Researcher: The target is a universal stress protein from Cyanobacteriota, or possibly one domain of it, and the binder is an 80-residue helical miniprotein.

Target sequence: MSFHKILVAIDLNEHSDVVFDRALHLAKTDGASMMVMNTVEMPLEDDLLPMSGAGIGADLVLSEDFQATYHKNLQTEIARVRTQLGRYAEKGREKGVSVEFDCQVGDPGRRICQLAKMWDADLVMLGRRGRRGLQEMLLGSVSNYVLHRSPCSVMVVQGVEAS

Starting binder: SREEEELRRRIFELLREAERQFKEKLRRGEPVTLRAFNELIRAVNRLARIYQEIPGARDFEELRRALEEIREQIDEAFRQ

Computed backbone of the complex, before any changes:
């Protein structure tokens, strides 16, 4: 049984090439198409309910200066991420694989599962690490969430020790 | 109660300090990374949760410890 639509989630760090290259190899072997994604982390509305309901913290977080600076930094990061994902997609296309990319904003685990469902992925590939300092011993929170909630098969690619 | 008032006072002190540090960064033209923004938003939301938990609280020491963790989180968000 071969995979046909592989969603690869990378975190655009020193381990991203390993995860992407593993996905590319599998996609080439199986004749699959790929979607490469990253999620720019932003707190979800549910995570903000206590602040909204209680009215505590609004003076800071809802201030014009805070919101304007946050929005500008968010747009800058989205642009950076799209550029990097585009480079990965082009590298895959140069190897004869159909590669799309998508930059999501929000909670990484939820966005991975949502895009996998929406794009009809039959495999999600992601790295093992999710937190500094717990390398090689534990799944990160994103990997753990995806393993429990993915609509399809999941492959966790073991990382290379950070230099 | 006296413990409840103390916790509420600490929450507002932490909020004022976070605002002061953010405004100081802006005044000095120092960057605030997206990661720092996200950590700060989470810290403020944690303060709001604790604020909602104070009426009828049974374990004030647990809440005090949570506030100290949030203080560290706020300070770290503004560290280089």

Where do they meet?

Modeller: The site runs from the target's V40 to E77, taking in the end of a strand, a loop around I56, and helices bearing F66 and Y70. The binder faces it with its first two helices. All structures and binding effects here come from prediction, not laboratory measurement.

Researcher: Each mutant is compared with the template, the best design so far. Binder R35, in helix 2, lies near the target's R132. With R35A, would the complex be more or less stable?

Modeller: About equally stable, by prediction. Alanine makes no lasting target contact, and removing the like-charge pairing seems to matter little. The starting design remains the template.

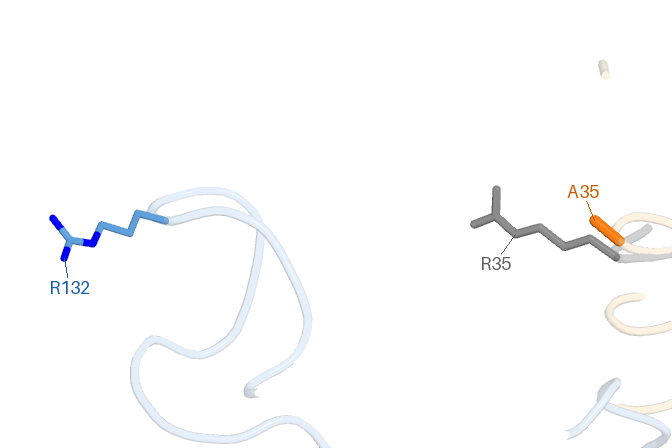
R35A near target R132, with the old side chain gray, the new one orange and the target blue. Each close-up shows one of several predicted models, with close polar atoms joined by dashes; the text goes by what most predictions agree on, which may be fewer bonds.

Researcher: Binder L15, in helix 1, rests against target G57. Assume L15Q is introduced. Is binding predicted to drop?

Modeller: No, it's predicted to rise. Glutamine keeps that contact and hydrogen-bonds to G57's backbone, while binder I41 gains packing against target L48 and V61. Glycine leaves its backbone accessible, which probably suits an amide better than a hydrocarbon. L15Q joins the template.

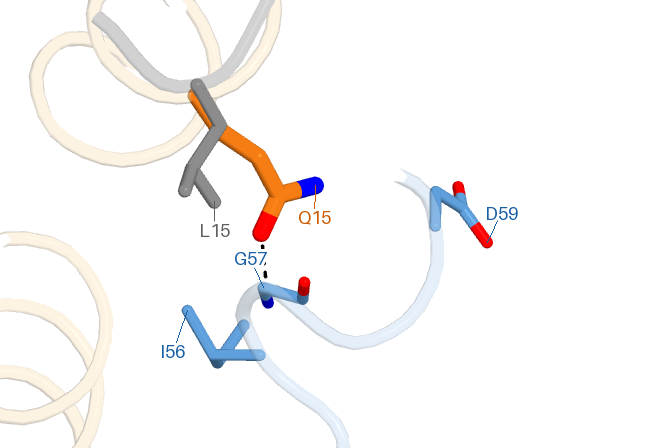
L15Q with target I56, G57 and D59.

Researcher: Binder I70, in helix 3, has no lasting target contact. Does I70E improve binding?

Modeller: No, predicted binding gets worse. Glutamate doesn't engage the target either, though binder I41 and N45 lose some packing. The contacts offer no direct explanation; perhaps the charge unsettles the binder's own fold.

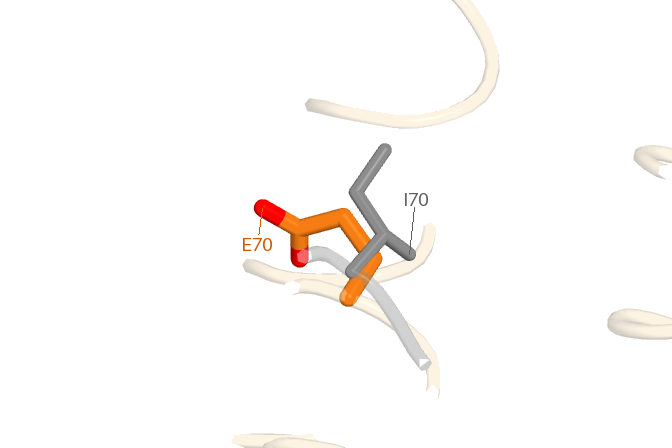
I70E, with no target residue close enough to show.

Researcher: Binder L34, in helix 2, lies against target Y70, L74 and E77. How would L34H change the interaction?

Modeller: It's expected to weaken it. Histidine keeps those partners, reaches target V40 and hydrogen-bonds to target E41's backbone, but binder N45 loses its hydrogen bonds to the target backbone. A flat, polar ring may fit this largely hydrophobic patch less well than leucine.

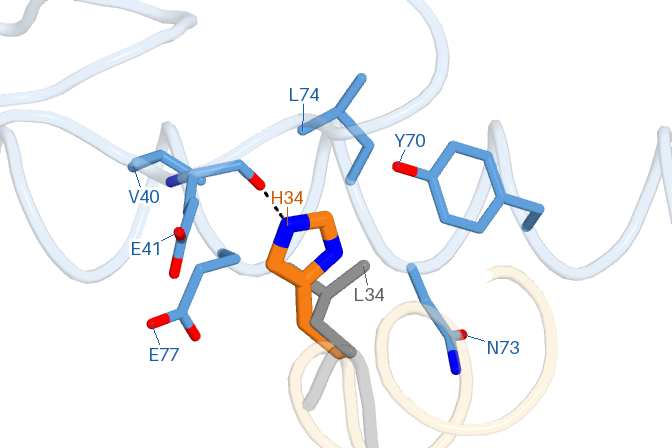
L34H with target V40, E41, Y70, L74 and E77.

Researcher: Binder N38, in helix 2, touches target P43 and hydrogen-bonds to target Y70 and the E41 backbone. With N38S, would the complex be more or less stable?

Modeller: Much less stable, in the prediction. Serine only grazes target M42 and P43, and the hydrogen bonds disappear. So do binder R42's salt bridge to target E41 and some of binder I41's packing. Serine is probably too short to bridge the target's strand and helix.

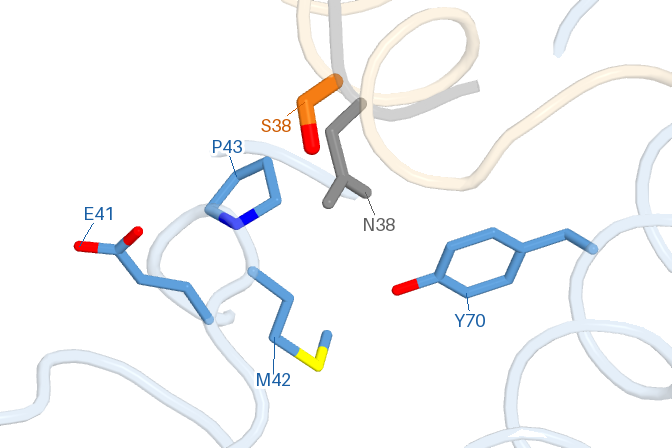
N38S with target E41, M42, P43 and Y70.

Researcher: Binder F37, also in helix 2, sits against target F66, T69 and Y70. Given F37Q, is binding predicted to drop?

Modeller: No, it's predicted to rise. Glutamine retains those contacts and adds hydrogen bonds to target N73 and the backbone of F66 and Y70. Binder L40 also meets F66, though some contacts further along helix 2 are lost. Despite its aromatic neighbours, this spot seems to favor an amide that both packs and bonds. The template now carries L15Q+F37Q.

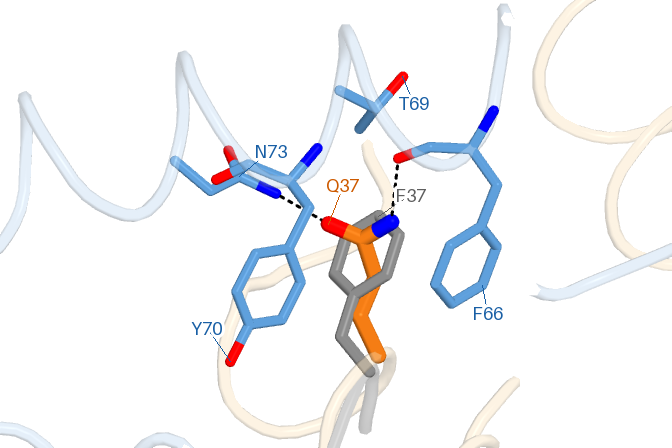
F37Q with target F66, T69, Y70 and N73.

Researcher: In this template, binder N45 in helix 2 has no persistent target contact. Does N45E improve binding?

Modeller: No, it's predicted to be roughly neutral. Glutamate just brushes target L44 and P50, neither of which offers a complementary charge. The template keeps N45.

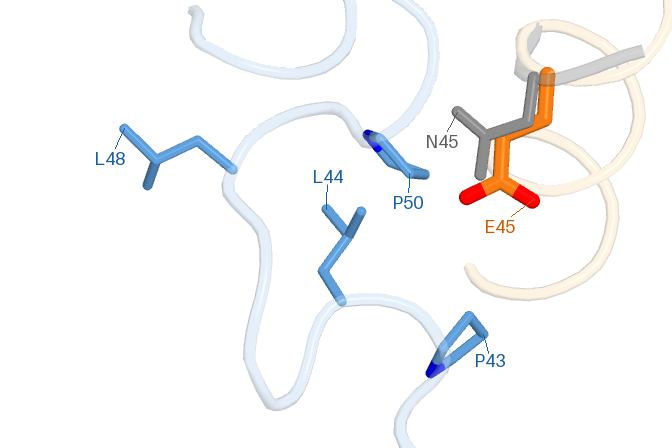
N45E with target P43, L44, L48 and P50.

Researcher: Binder Q52, further along that helix, also lacks a regular partner on the target. How would Q52N change the interaction?

Modeller: It likely wouldn't change it, according to the prediction. The shorter amide finds no partner either, so there is apparently little to gain or lose.

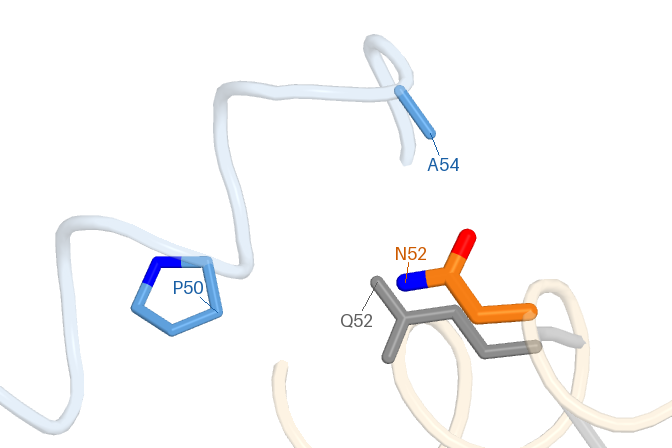
Q52N near target P50 and A54.

Researcher: If Q52E went in at that same unengaged position, would the complex be more or less stable?

Modeller: About equally stable, as modelled. Glutamate only skims target S52 and G53. Both results suggest a tolerant position at the rim, and Q52 stays.

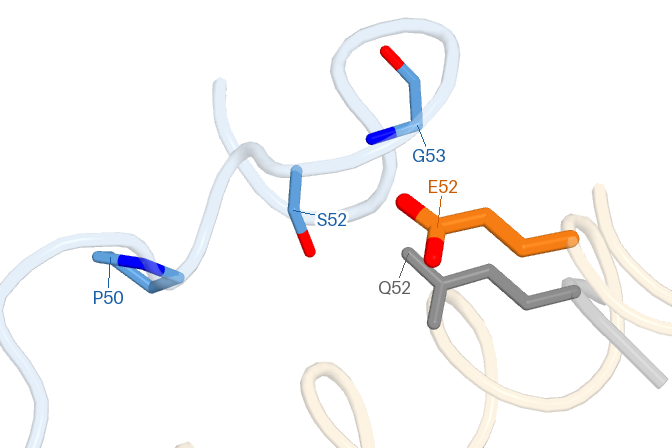
Q52E near target P50, S52 and G53.

Researcher: Binder R71, in helix 3, doesn't engage the target. Assume R71K is introduced. Is binding predicted to drop?

Modeller: No, it's predicted to stay level. Lysine preserves the charge and likewise stays clear. Elsewhere, binder R49 forms a salt bridge with target D47 and binder I41 loses target L44, with no evident net effect.

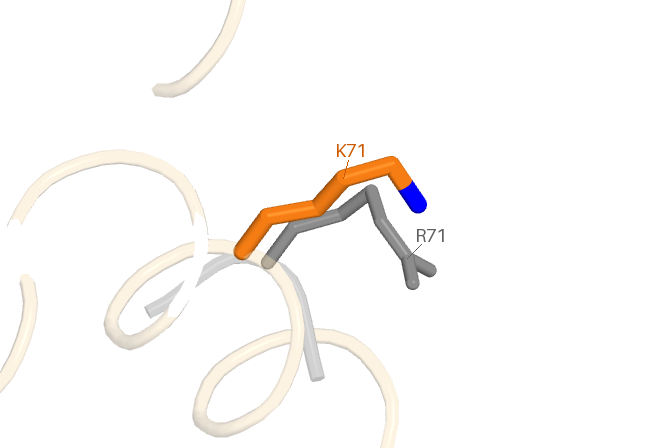
R71K, with no target residue close enough to show.

Researcher: Binder F22, in helix 1, nestles against target L60, D65 and F66. Does F22I improve binding?

Modeller: No, it makes predicted binding worse. Of those partners, isoleucine reaches only L60, and binder L40 loses target F66 too. Being hydrophobic seems insufficient here: the phenyl ring probably provides the reach to span this patch.

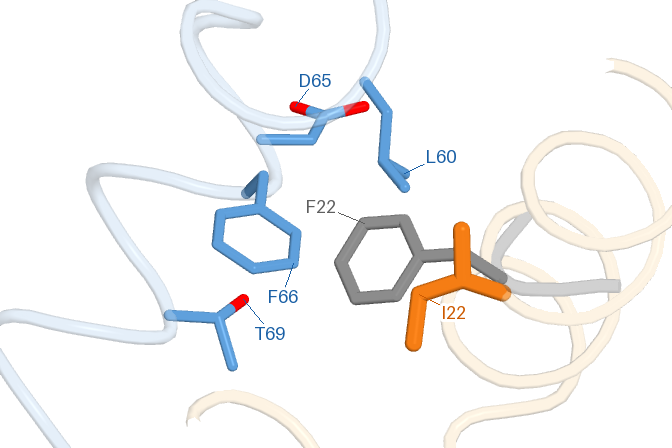
F22I with target L60, D65, F66 and T69.

Researcher: Binder N38 now packs against target P43 and Y70, still hydrogen-bonding to Y70 and the E41 backbone. How would N38L change the interaction?

Modeller: It's expected to weaken it. Leucine keeps the packing but cannot form those bonds, and binder I41 loses target L44 and Y70. Leucine has roughly the size without the polarity, and serine the polarity without the reach, so the position likely needs both.

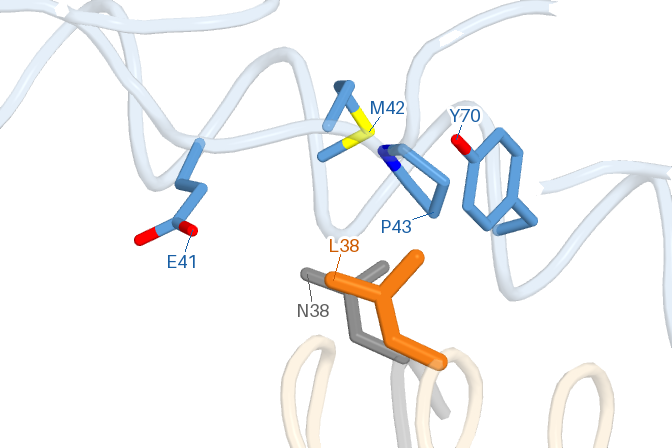
N38L with target E41, M42, P43 and Y70.

Researcher: Binder R49, in helix 2, has no lasting target contact in the template. With R49E, would the complex be more or less stable?

Modeller: About equally stable, by prediction. Glutamate makes no lasting contact either. Tolerating a charge reversal suggests that the occasional salt bridge to target D47 contributes little.

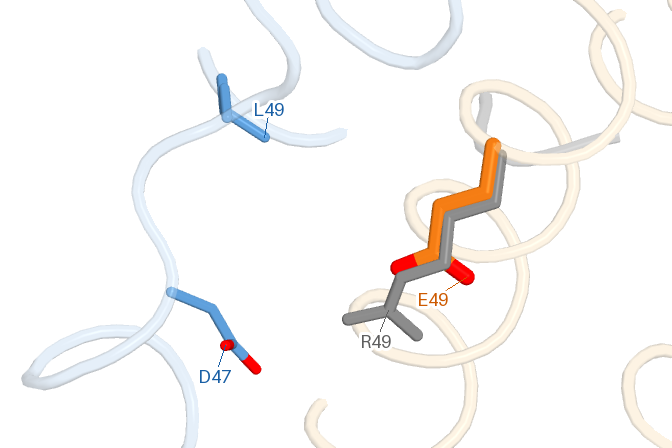
R49E near target D47 and L49.

Researcher: Binder F12, in helix 1, leans on target I56. Given F12H, is binding predicted to drop?

Modeller: No, it's predicted to hold level. Histidine makes only glancing contact with I56, but other binder residues, including Q15, also cover it, which may make the phenyl ring dispensable. The template keeps F12.

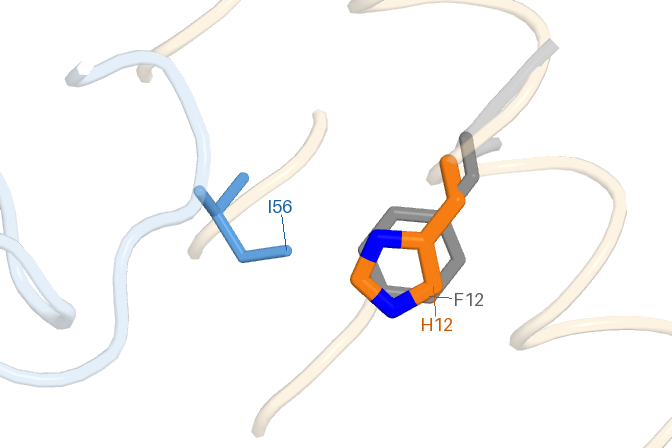
F12H beside target I56.

Researcher: Binder Q37 packs against target F66, T69 and Y70, and hydrogen-bonds to N73 and the backbone of F66 and Y70. Does Q37Y improve binding?

Modeller: No, predicted binding is far worse. Tyrosine keeps the packing but trades glutamine's hydrogen bonds for bonding to T69. Binder N38 and I41 also lose some packing. Both aromatic residues fare worse than glutamine here, probably because a rigid ring cannot reproduce the amide's bonding pattern.

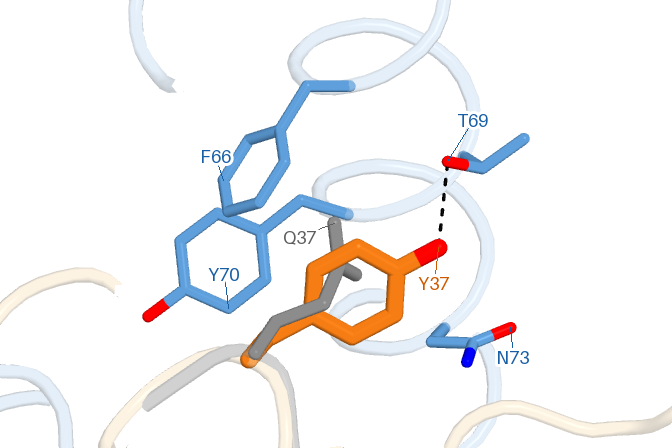
Q37Y with target F66, T69, Y70 and N73.

Researcher: Binder L26, in helix 1, touches target D65. How would L26Q change the interaction?

Modeller: The prediction is that it likely wouldn't. Glutamine only grazes target D65 and T69, suggesting that leucine's contact is peripheral. L26 stays.

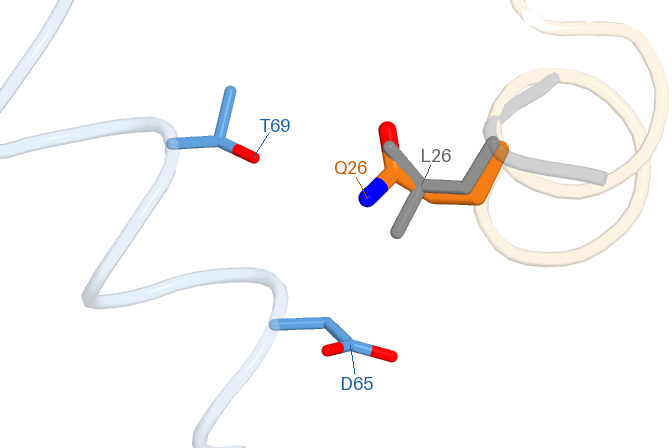
L26Q near target D65 and T69.

Researcher: Which design is best overall?

Modeller: L15Q+F37Q, which is predicted to bind far better than the start, with a confidently modelled interface.

Its sequence: SREEEELRRRIFELQREAERQFKEKLRRGEPVTLRAQNELIRAVNRLARIYQEIPGARDFEELRRALEEIREQIDEAFRQ

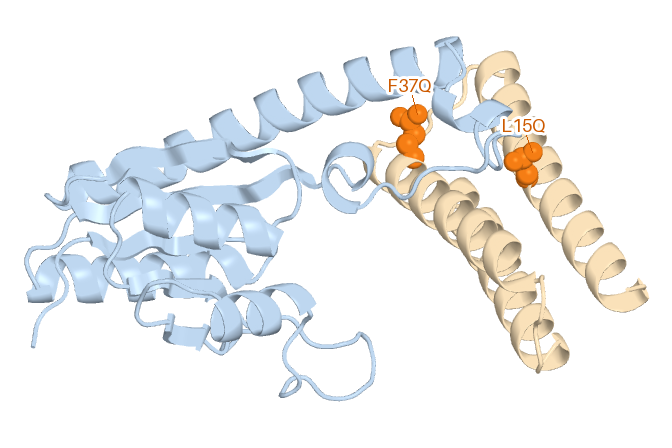
The final complex, with the target pale blue, the binder pale orange and the side chains changed by L15Q+F37Q as orange spheres.

Researcher: So what does this target want from a binder?

Modeller: The predictions favor amides that reach the target's backbone while keeping their packing: binder Q15 at target G57, Q37 along the helix from target F66 to N73, and N38 between target E41 and Y70. Around them, they favor binder F22's ring over target L60 and F66, and binder L34's aliphatic chain against target Y70 and L74. Binder I41's broad hydrophobic packing and R42's salt bridge to target E41 also appear in the final interface, though neither residue is mutated here.

They disfavor aromatic rings at binder position 37, a short or nonpolar side chain at 38, histidine at 34, isoleucine at 22, and glutamate at 70, even though that position lies off the interface. Binder positions 12, 26, 35, 45, 49, 52 and 71 tolerate the mutations tried, with no predicted gain.